Side-chain swaps in a minibinder against a pyruvate dehydrogenase component

The target, from the dihydrolipoyllysine-residue acetyltransferase component of the Bacillota pyruvate dehydrogenase complex: MPKHGLTMREGTVIKWLKKEGEEVKAGEEVVEIFTGKVNIMITAANEGILKKILVNEGCVAEVGTPIGIIEDIN

The starting 75-residue binder: GTLTILWVAIFEKDDGNPVYIFVFQFRKTKNGKITIKRKKFLVGPDELDEEDIEEIEKALEEIEKTAEEILEEEQ

Computed backbone of the complex, before any changes:
């Protein structure tokens, strides 16, 4: 039955804190997502450059789609 | 260099209580290998059982396959 267990859901991109082409340090805040209950801040795991934004501010990040691409400096 | 895809998976239980948020970062090296780094965020009581964890791992497997396909197309 569809209401038992976990269900995946979409989120909304609230704000990108970095622009395409901008350097990102490891642990630095990159994008804020609204999950339907709270906002979370996604941080970069590695140093790199925000290469591409795939889901723009104010847009829905649909289930199963990526939101951005970072190119590692290393 | 190496590309990292940012991916957010949001799971909810019992109509939104609790909500579990996973941030996945899929790294693809130039030789095609993919590694995954994940962080978990929990909103509400931590009531994940074995069945819930199994569902999350199944979803991760599908996301990883999709990430691999996307990375091949972006390269």
């Amino acid at each position: 039955m569809p209401k038992h267990g976990l269900t995946m859901r979409e989120g909304t991109v609230i704000k990108w804190l970095k622009k395409e082409g901008e350097e990102v340090k490891a642990g630095e805040e990159v994008v804020e997502i609204f999950t339907g209950k709270v906002n979370i801040m996604i941080t970069a795991a590695n140093e790199g450059i925000l290469k591409k934004i795939l889901v723009n501010e104010g847009c829905v990040a649909e289930v199963g789609t990526p939101i951005g691409i970072i190119e590692d400096i290393n | 260099g190496t590309l990292t895809i940012l991916w957010v998976a949001i799971f909810e239980k019992d109509d939104g209580n609790p909500v579990y948020i996973f941030v996945f970062q899929f790294r693809k090296t130039k030789n095609g290998k993919i590694t995954i780094k994940r962080k978990k965020f929990l909103v509400g009581p931590d009531e994940l059982d074995e069945e819930d964890i199994e569902e999350i791992e199944k979803a991760l497997e599908e996301i990883e396959k999709t990430a691999e396909e996307i990375l091949e197309e972006e390269q």

The site is mostly strands. The binder's first strand makes backbone hydrogen bonds with target Thr7 and Arg9 and with the stretch from Ile67 to Asp72. Its second strand covers target Ile40 and Ile42, and its helix reaches target Leu6 and Pro66. All structures and binding effects here come from computation, not experiment. Every swap is in the binder, made on the running best.

With glycine in place of Val8, predicted binding trails that of the starting design. Valine lies against target Ile42, while glycine makes no lasting contact, and binder Ile5 also loses target Pro66. Glycine is a poor strand former, so a looser first strand may be the cost.

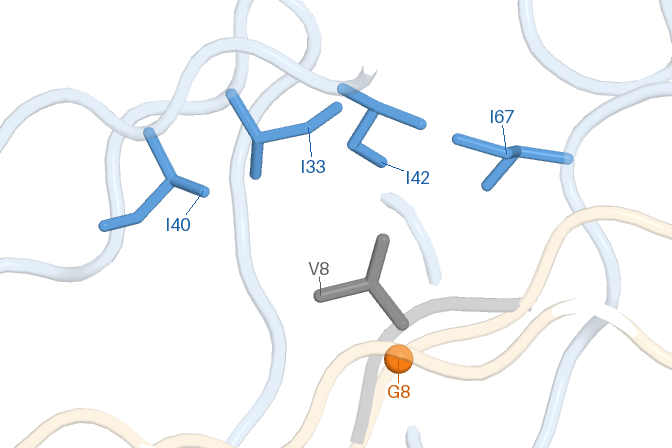
Glycine in place of Val8 near target Ile33, Ile40, Ile42 and Ile67, with the old side chain gray, the new orange and the target's residues blue. Dashes in these pictures mark polar contacts in a single prediction; the discussion ignores those that don't recur across predictions.

Alanine in place of Thr4, lysine in place of both Ile10 and Glu12, and aspartate in place of Glu74 leave a much weaker binder by prediction, with no reliable docking arrangement. Ile10 and Glu12 normally sit against target Arg9, the glutamate forming a salt bridge. Lysines there plausibly repel the arginine, though no swap is tested alone.

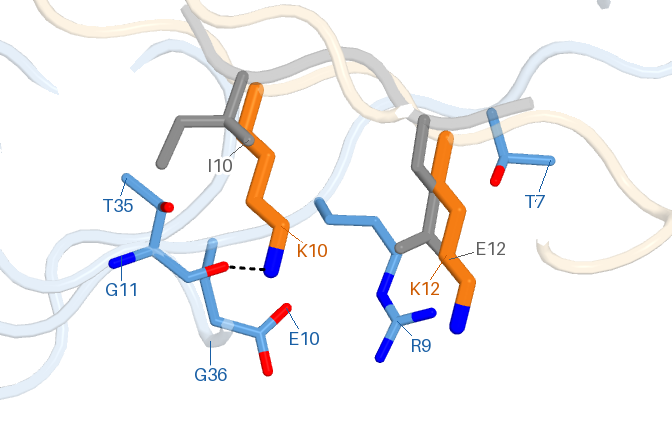
Lysines in place of Ile10 and Glu12, with target Thr7, Arg9, Glu10 and Thr35.

The mutant with alanine in place of Glu74 is expected to bind about equally, and is not kept. It gives up a salt bridge to target Lys52 and a contact with target Ile69, so these links from the helix's end seem dispensable.

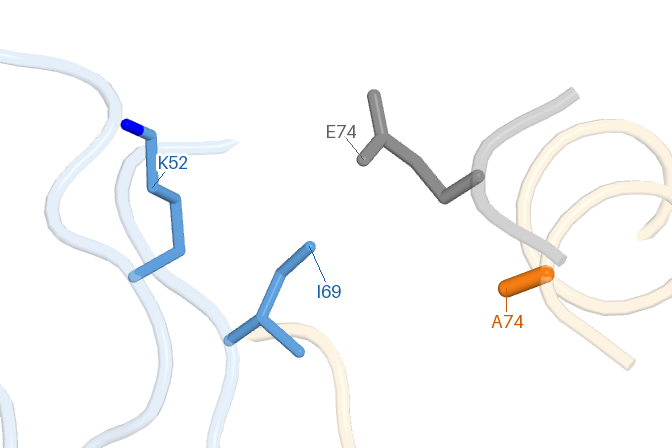
Alanine in place of Glu74, with target Lys52 and Ile69.

Here's the takeaway for tryptophan in place of Asp15: predicted binding holds steady. Neither side chain settles against the target from this loop, so the big ring apparently has nothing to bury. Asp15 stays.

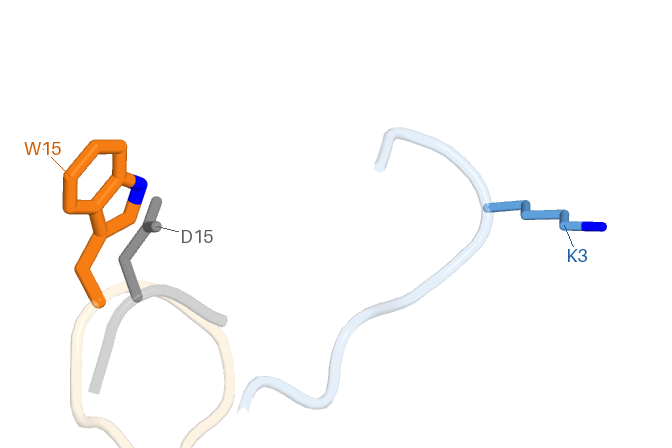
Tryptophan in place of Asp15, with target Lys3.

Carrying alanine in place of Thr2, the binder is predicted to bind better, and becomes the running best. Both residues pair through the backbone with target Asp72 and rest against it. The contacts don't explain the gain, but threonine's hydroxyl is evidently not needed.

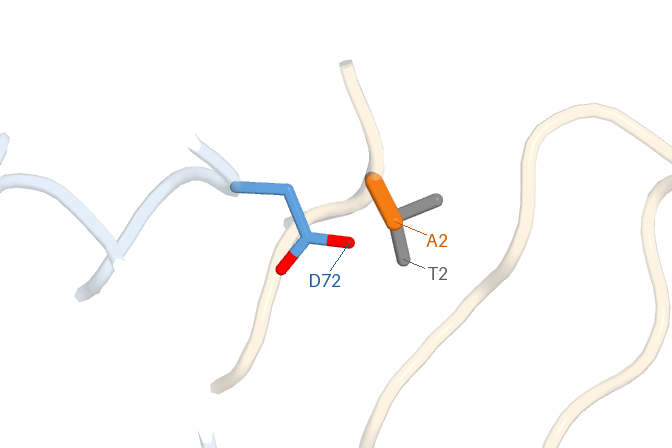
Alanine in place of Thr2, with target Asp72.

With glycine in place of Lys13 and glutamate in place of Asp14, modelled binding falls short of the running best. Lys13, at the end of the first strand, lies along target Leu6, which glycine only brushes. Glu14 picks up target His4, but binder Gly16 and Val19 let go of target Lys37. A more flexible loop is one possible cause.

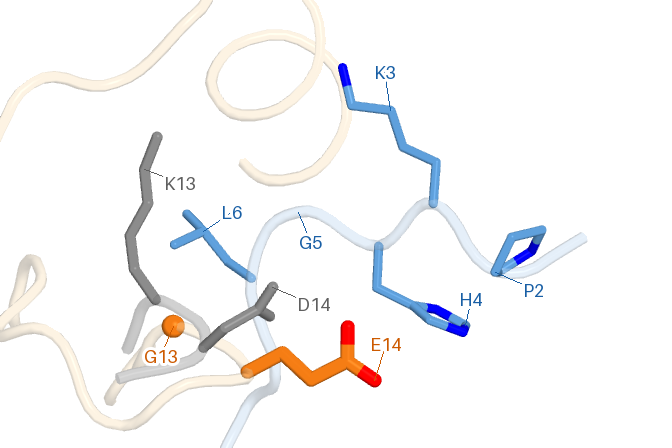
Glycine in place of Lys13 and glutamate in place of Asp14, with target Lys3, His4, Gly5 and Leu6.

Glutamine in place of Lys39 and tryptophan in place of Phe41, both in the third strand, leave an equally good binder by prediction. Position 39 stays off the target, tryptophan takes over phenylalanine's contact with target Ile40, and binder Val43 gains target Lys37. Neither swap is kept.

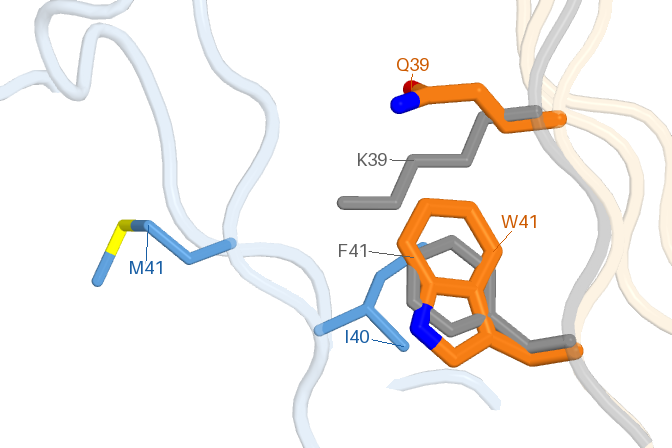
Glutamine in place of Lys39 and tryptophan in place of Phe41, with target Ile40 and Met41.

The mutant with only tryptophan in place of Phe41 binds worse, the prediction says. This time the ring loses target Ile40. The larger ring's fit seems to depend on its neighbors, since it holds that contact when Gln39 is present.

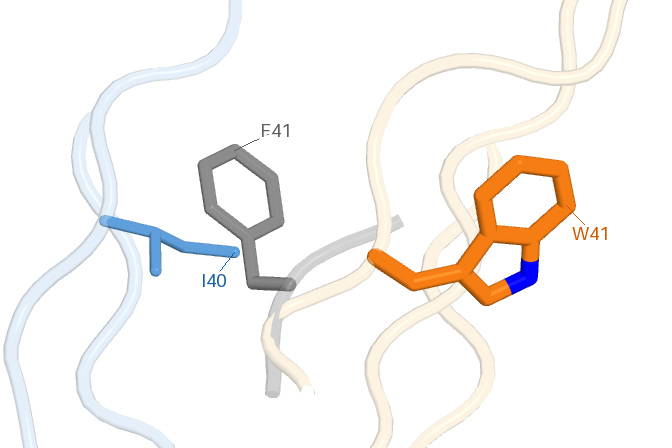
Tryptophan in place of Phe41, with target Ile40.

Here's the takeaway for asparagine in place of Gly1, aspartate in place of Phe11, serine in place of Asp14 and glutamate in place of Gly16: predicted binding deteriorates sharply, and no trustworthy complex emerges. Phe11 normally covers target Leu6 and Met8, a greasy patch ill suited to a carboxylate. Gly16, whose backbone bonds to target Lys37, may also need its flexibility. The blame can't be assigned to one swap.

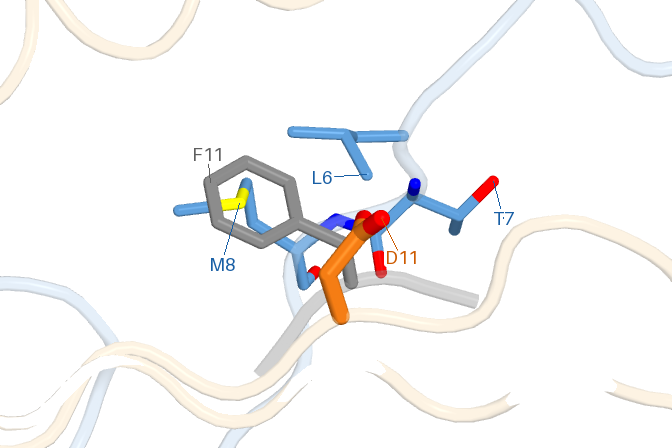
Aspartate in place of Phe11, with target Leu6, Thr7 and Met8.

Carrying phenylalanine in place of Trp7, glutamate in place of Asp14, alanine in place of Val23 and asparagine in place of Gln25, the binder is computed to bind better, and all four go forward. Phe7 keeps target Pro66 but drops tryptophan's contacts with Gly64 and Thr65. Asn25 preserves the hydrogen bonds to the backbone of target Thr43 and Ala45 and adds contact with Ala44. Ala23 still meets target Ile42, which binder Leu6 now reaches and Val8 leaves, while Glu14 only skims the target. Smaller side chains may let the sheet seat more closely, but the credit belongs to the set.

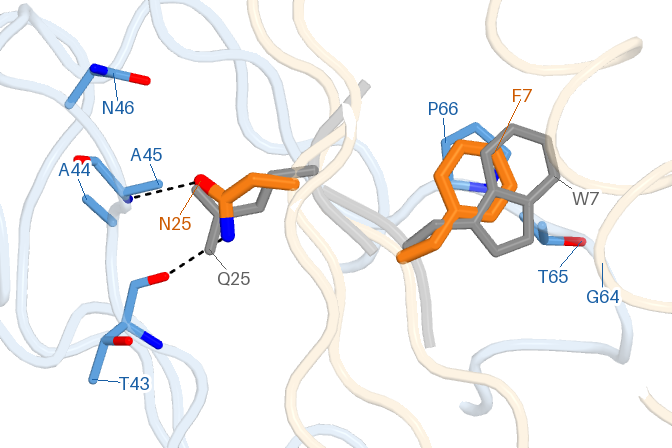
Phenylalanine in place of Trp7 and asparagine in place of Gln25, with target Thr43 to Asn46 and Gly64 to Pro66.

With asparagine in place of Gly1, predicted binding resembles that of the running best. Glycine by now hardly meets the target, whereas asparagine rests on target Glu71 and bonds to the backbone of Asp72. Contacts at a floppy chain end may be worth little, and the swap is dropped.

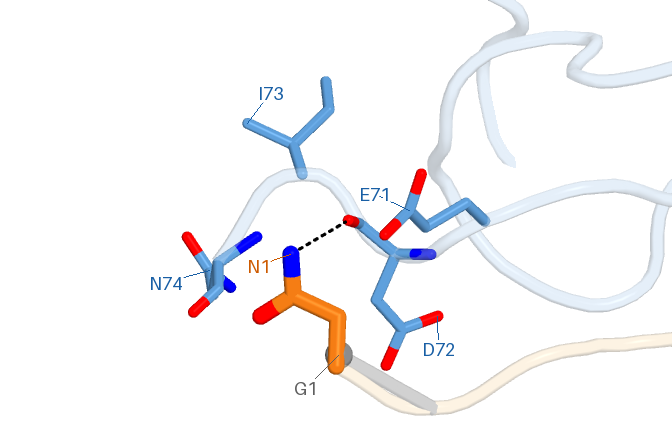
Asparagine in place of Gly1, with target Glu71 to Asn74.

Serine in place of Gly1 and alanine in place of Ile5 leave a stronger binder by prediction, and the new running best. Ser1 only grazes the target. Ala5 keeps isoleucine's contact with target Pro66, and binder Leu71 now reaches target Ile69. Less bulk at position 5 might let the helix approach, though the swaps aren't separated.

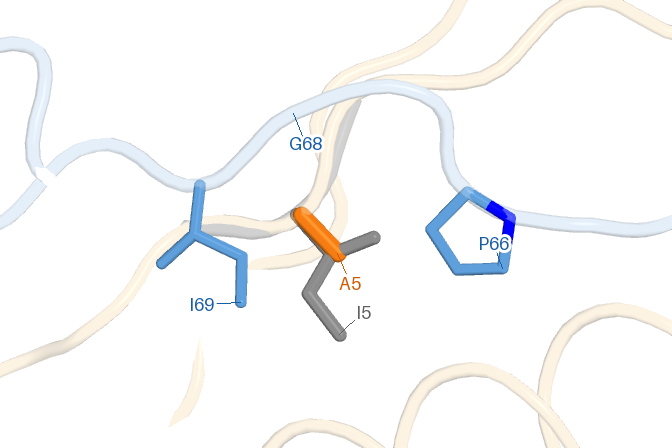
Alanine in place of Ile5, with target Pro66, Gly68 and Ile69.

The mutant with tyrosine in place of both Ile10 and Ile21, valine in place of Ala23 and leucine in place of Asp52 is expected to bind far worse. Tyr10 retains target Arg9 and Thr35, Val23 meets target Ile42, and Leu52 stays on target Leu6. Tyr21 keeps target Ile40 but trades Thr35 for Val38, and binder Asn25 loses its bond to target Thr43. Much of the interface survives, so crowding by the larger side chains is only a guess.

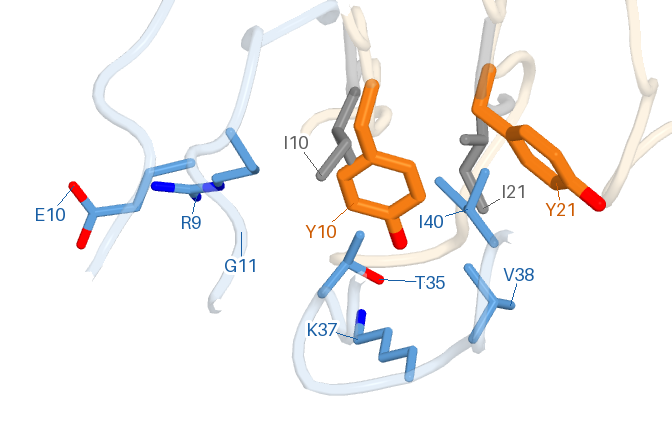
Tyrosines in place of Ile10 and Ile21, with target Arg9, Thr35, Val38 and Ile40.

Here's the takeaway for glutamine in place of Lys39 alone: computed binding holds steady, so lysine stays. Lysine has no lasting contact, while glutamine hydrogen bonds to target Met41 and Thr43. Such bonds may merely replace ones to water.

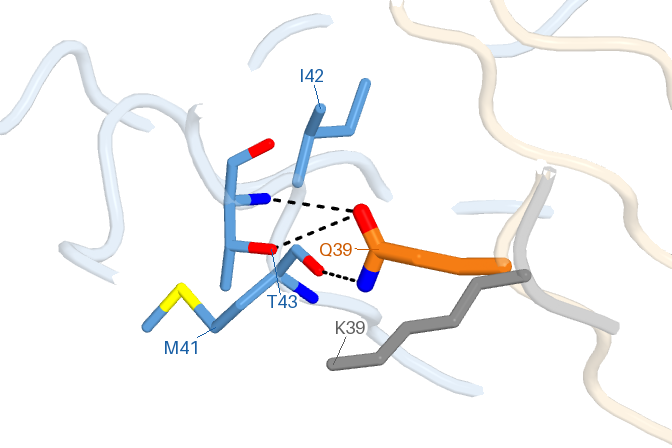
Glutamine in place of Lys39, with target Met41, Ile42 and Thr43.

Carrying phenylalanine in place of Leu3, methionine in place of Asn25, lysine in place of Glu51 and tyrosine in place of Asp52, the binder is predicted to bind far worse than the running best. Phe3 adds target Lys51 to its contacts, Tyr52 adds target His4, and position 51 stays marginal. Met25 still lies on target Ala44 and Ala45, but cannot make the amide's hydrogen bonds to the target backbone. That loss is a reasonable suspect, though it isn't isolated.

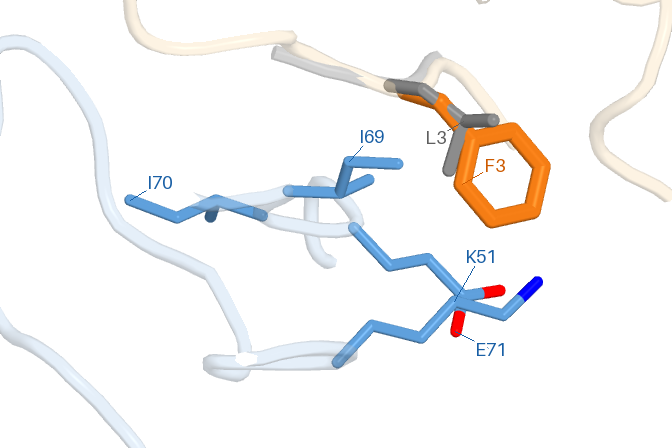
Phenylalanine in place of Leu3, with target Lys51, Ile69, Ile70 and Glu71.

With arginine in place of Leu6, predicted binding falls far below that of the running best, and no dependable binding mode remains. Leucine nestles among target Ile42, Gly68 and Ile70 while its backbone pairs with Ile67 and Gly68. A long, charged side chain in that hydrophobic pocket probably disrupts both the packing and the pairing.

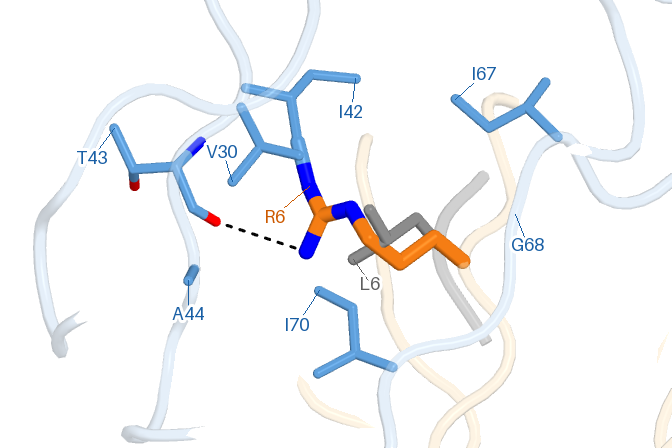
Arginine in place of Leu6, with target Val30, Ile42, Ile67, Gly68 and Ile70.

The best design overall, predicted to bind far better than the start, carries Ser1, Ala2, Ala5, Phe7, Glu14, Ala23 and Asn25: SALTALFVAIFEKEDGNPVYIFAFNFRKTKNGKITIKRKKFLVGPDELDEEDIEEIEKALEEIEKTAEEILEEEQ

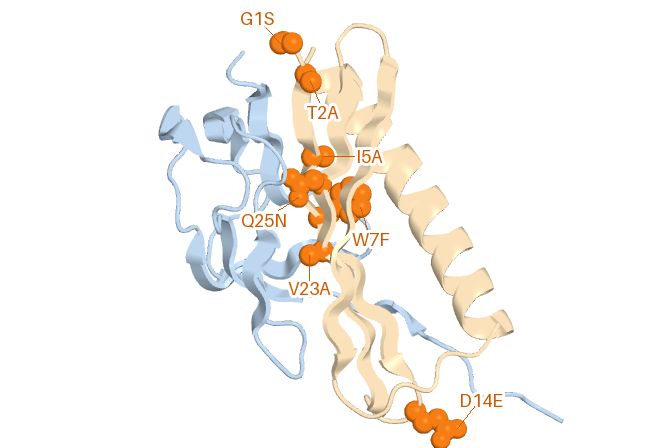
The whole final complex, target pale blue and binder pale orange, with side chains that differ from the start as orange spheres.

For this target, the predictions favor a first strand that pairs with the backbone at Thr7 and Arg9 and along Ile67 to Asp72. On the binder, the clearest single-swap evidence supports leucine at 6 for the hydrophobic pocket, valine over glycine at 8, phenylalanine over tryptophan at 41, and alanine over threonine at 2. Grouped swaps suggest, less firmly, isoleucines at 10 and 21 by target Thr35, phenylalanine at 11 over target Met8, glutamate at 12 facing target Arg9, and an amide at 25 for the target backbone. Compact residues at 5 and 23 and phenylalanine at 7 also appear in the improved designs.

The predictions disfavor charge on the hydrophobic patches, lysines beside target Arg9, glycine in the first strand and several bulky additions at once. Extra polar contacts from binder positions 1, 39 and 74 make little computed difference.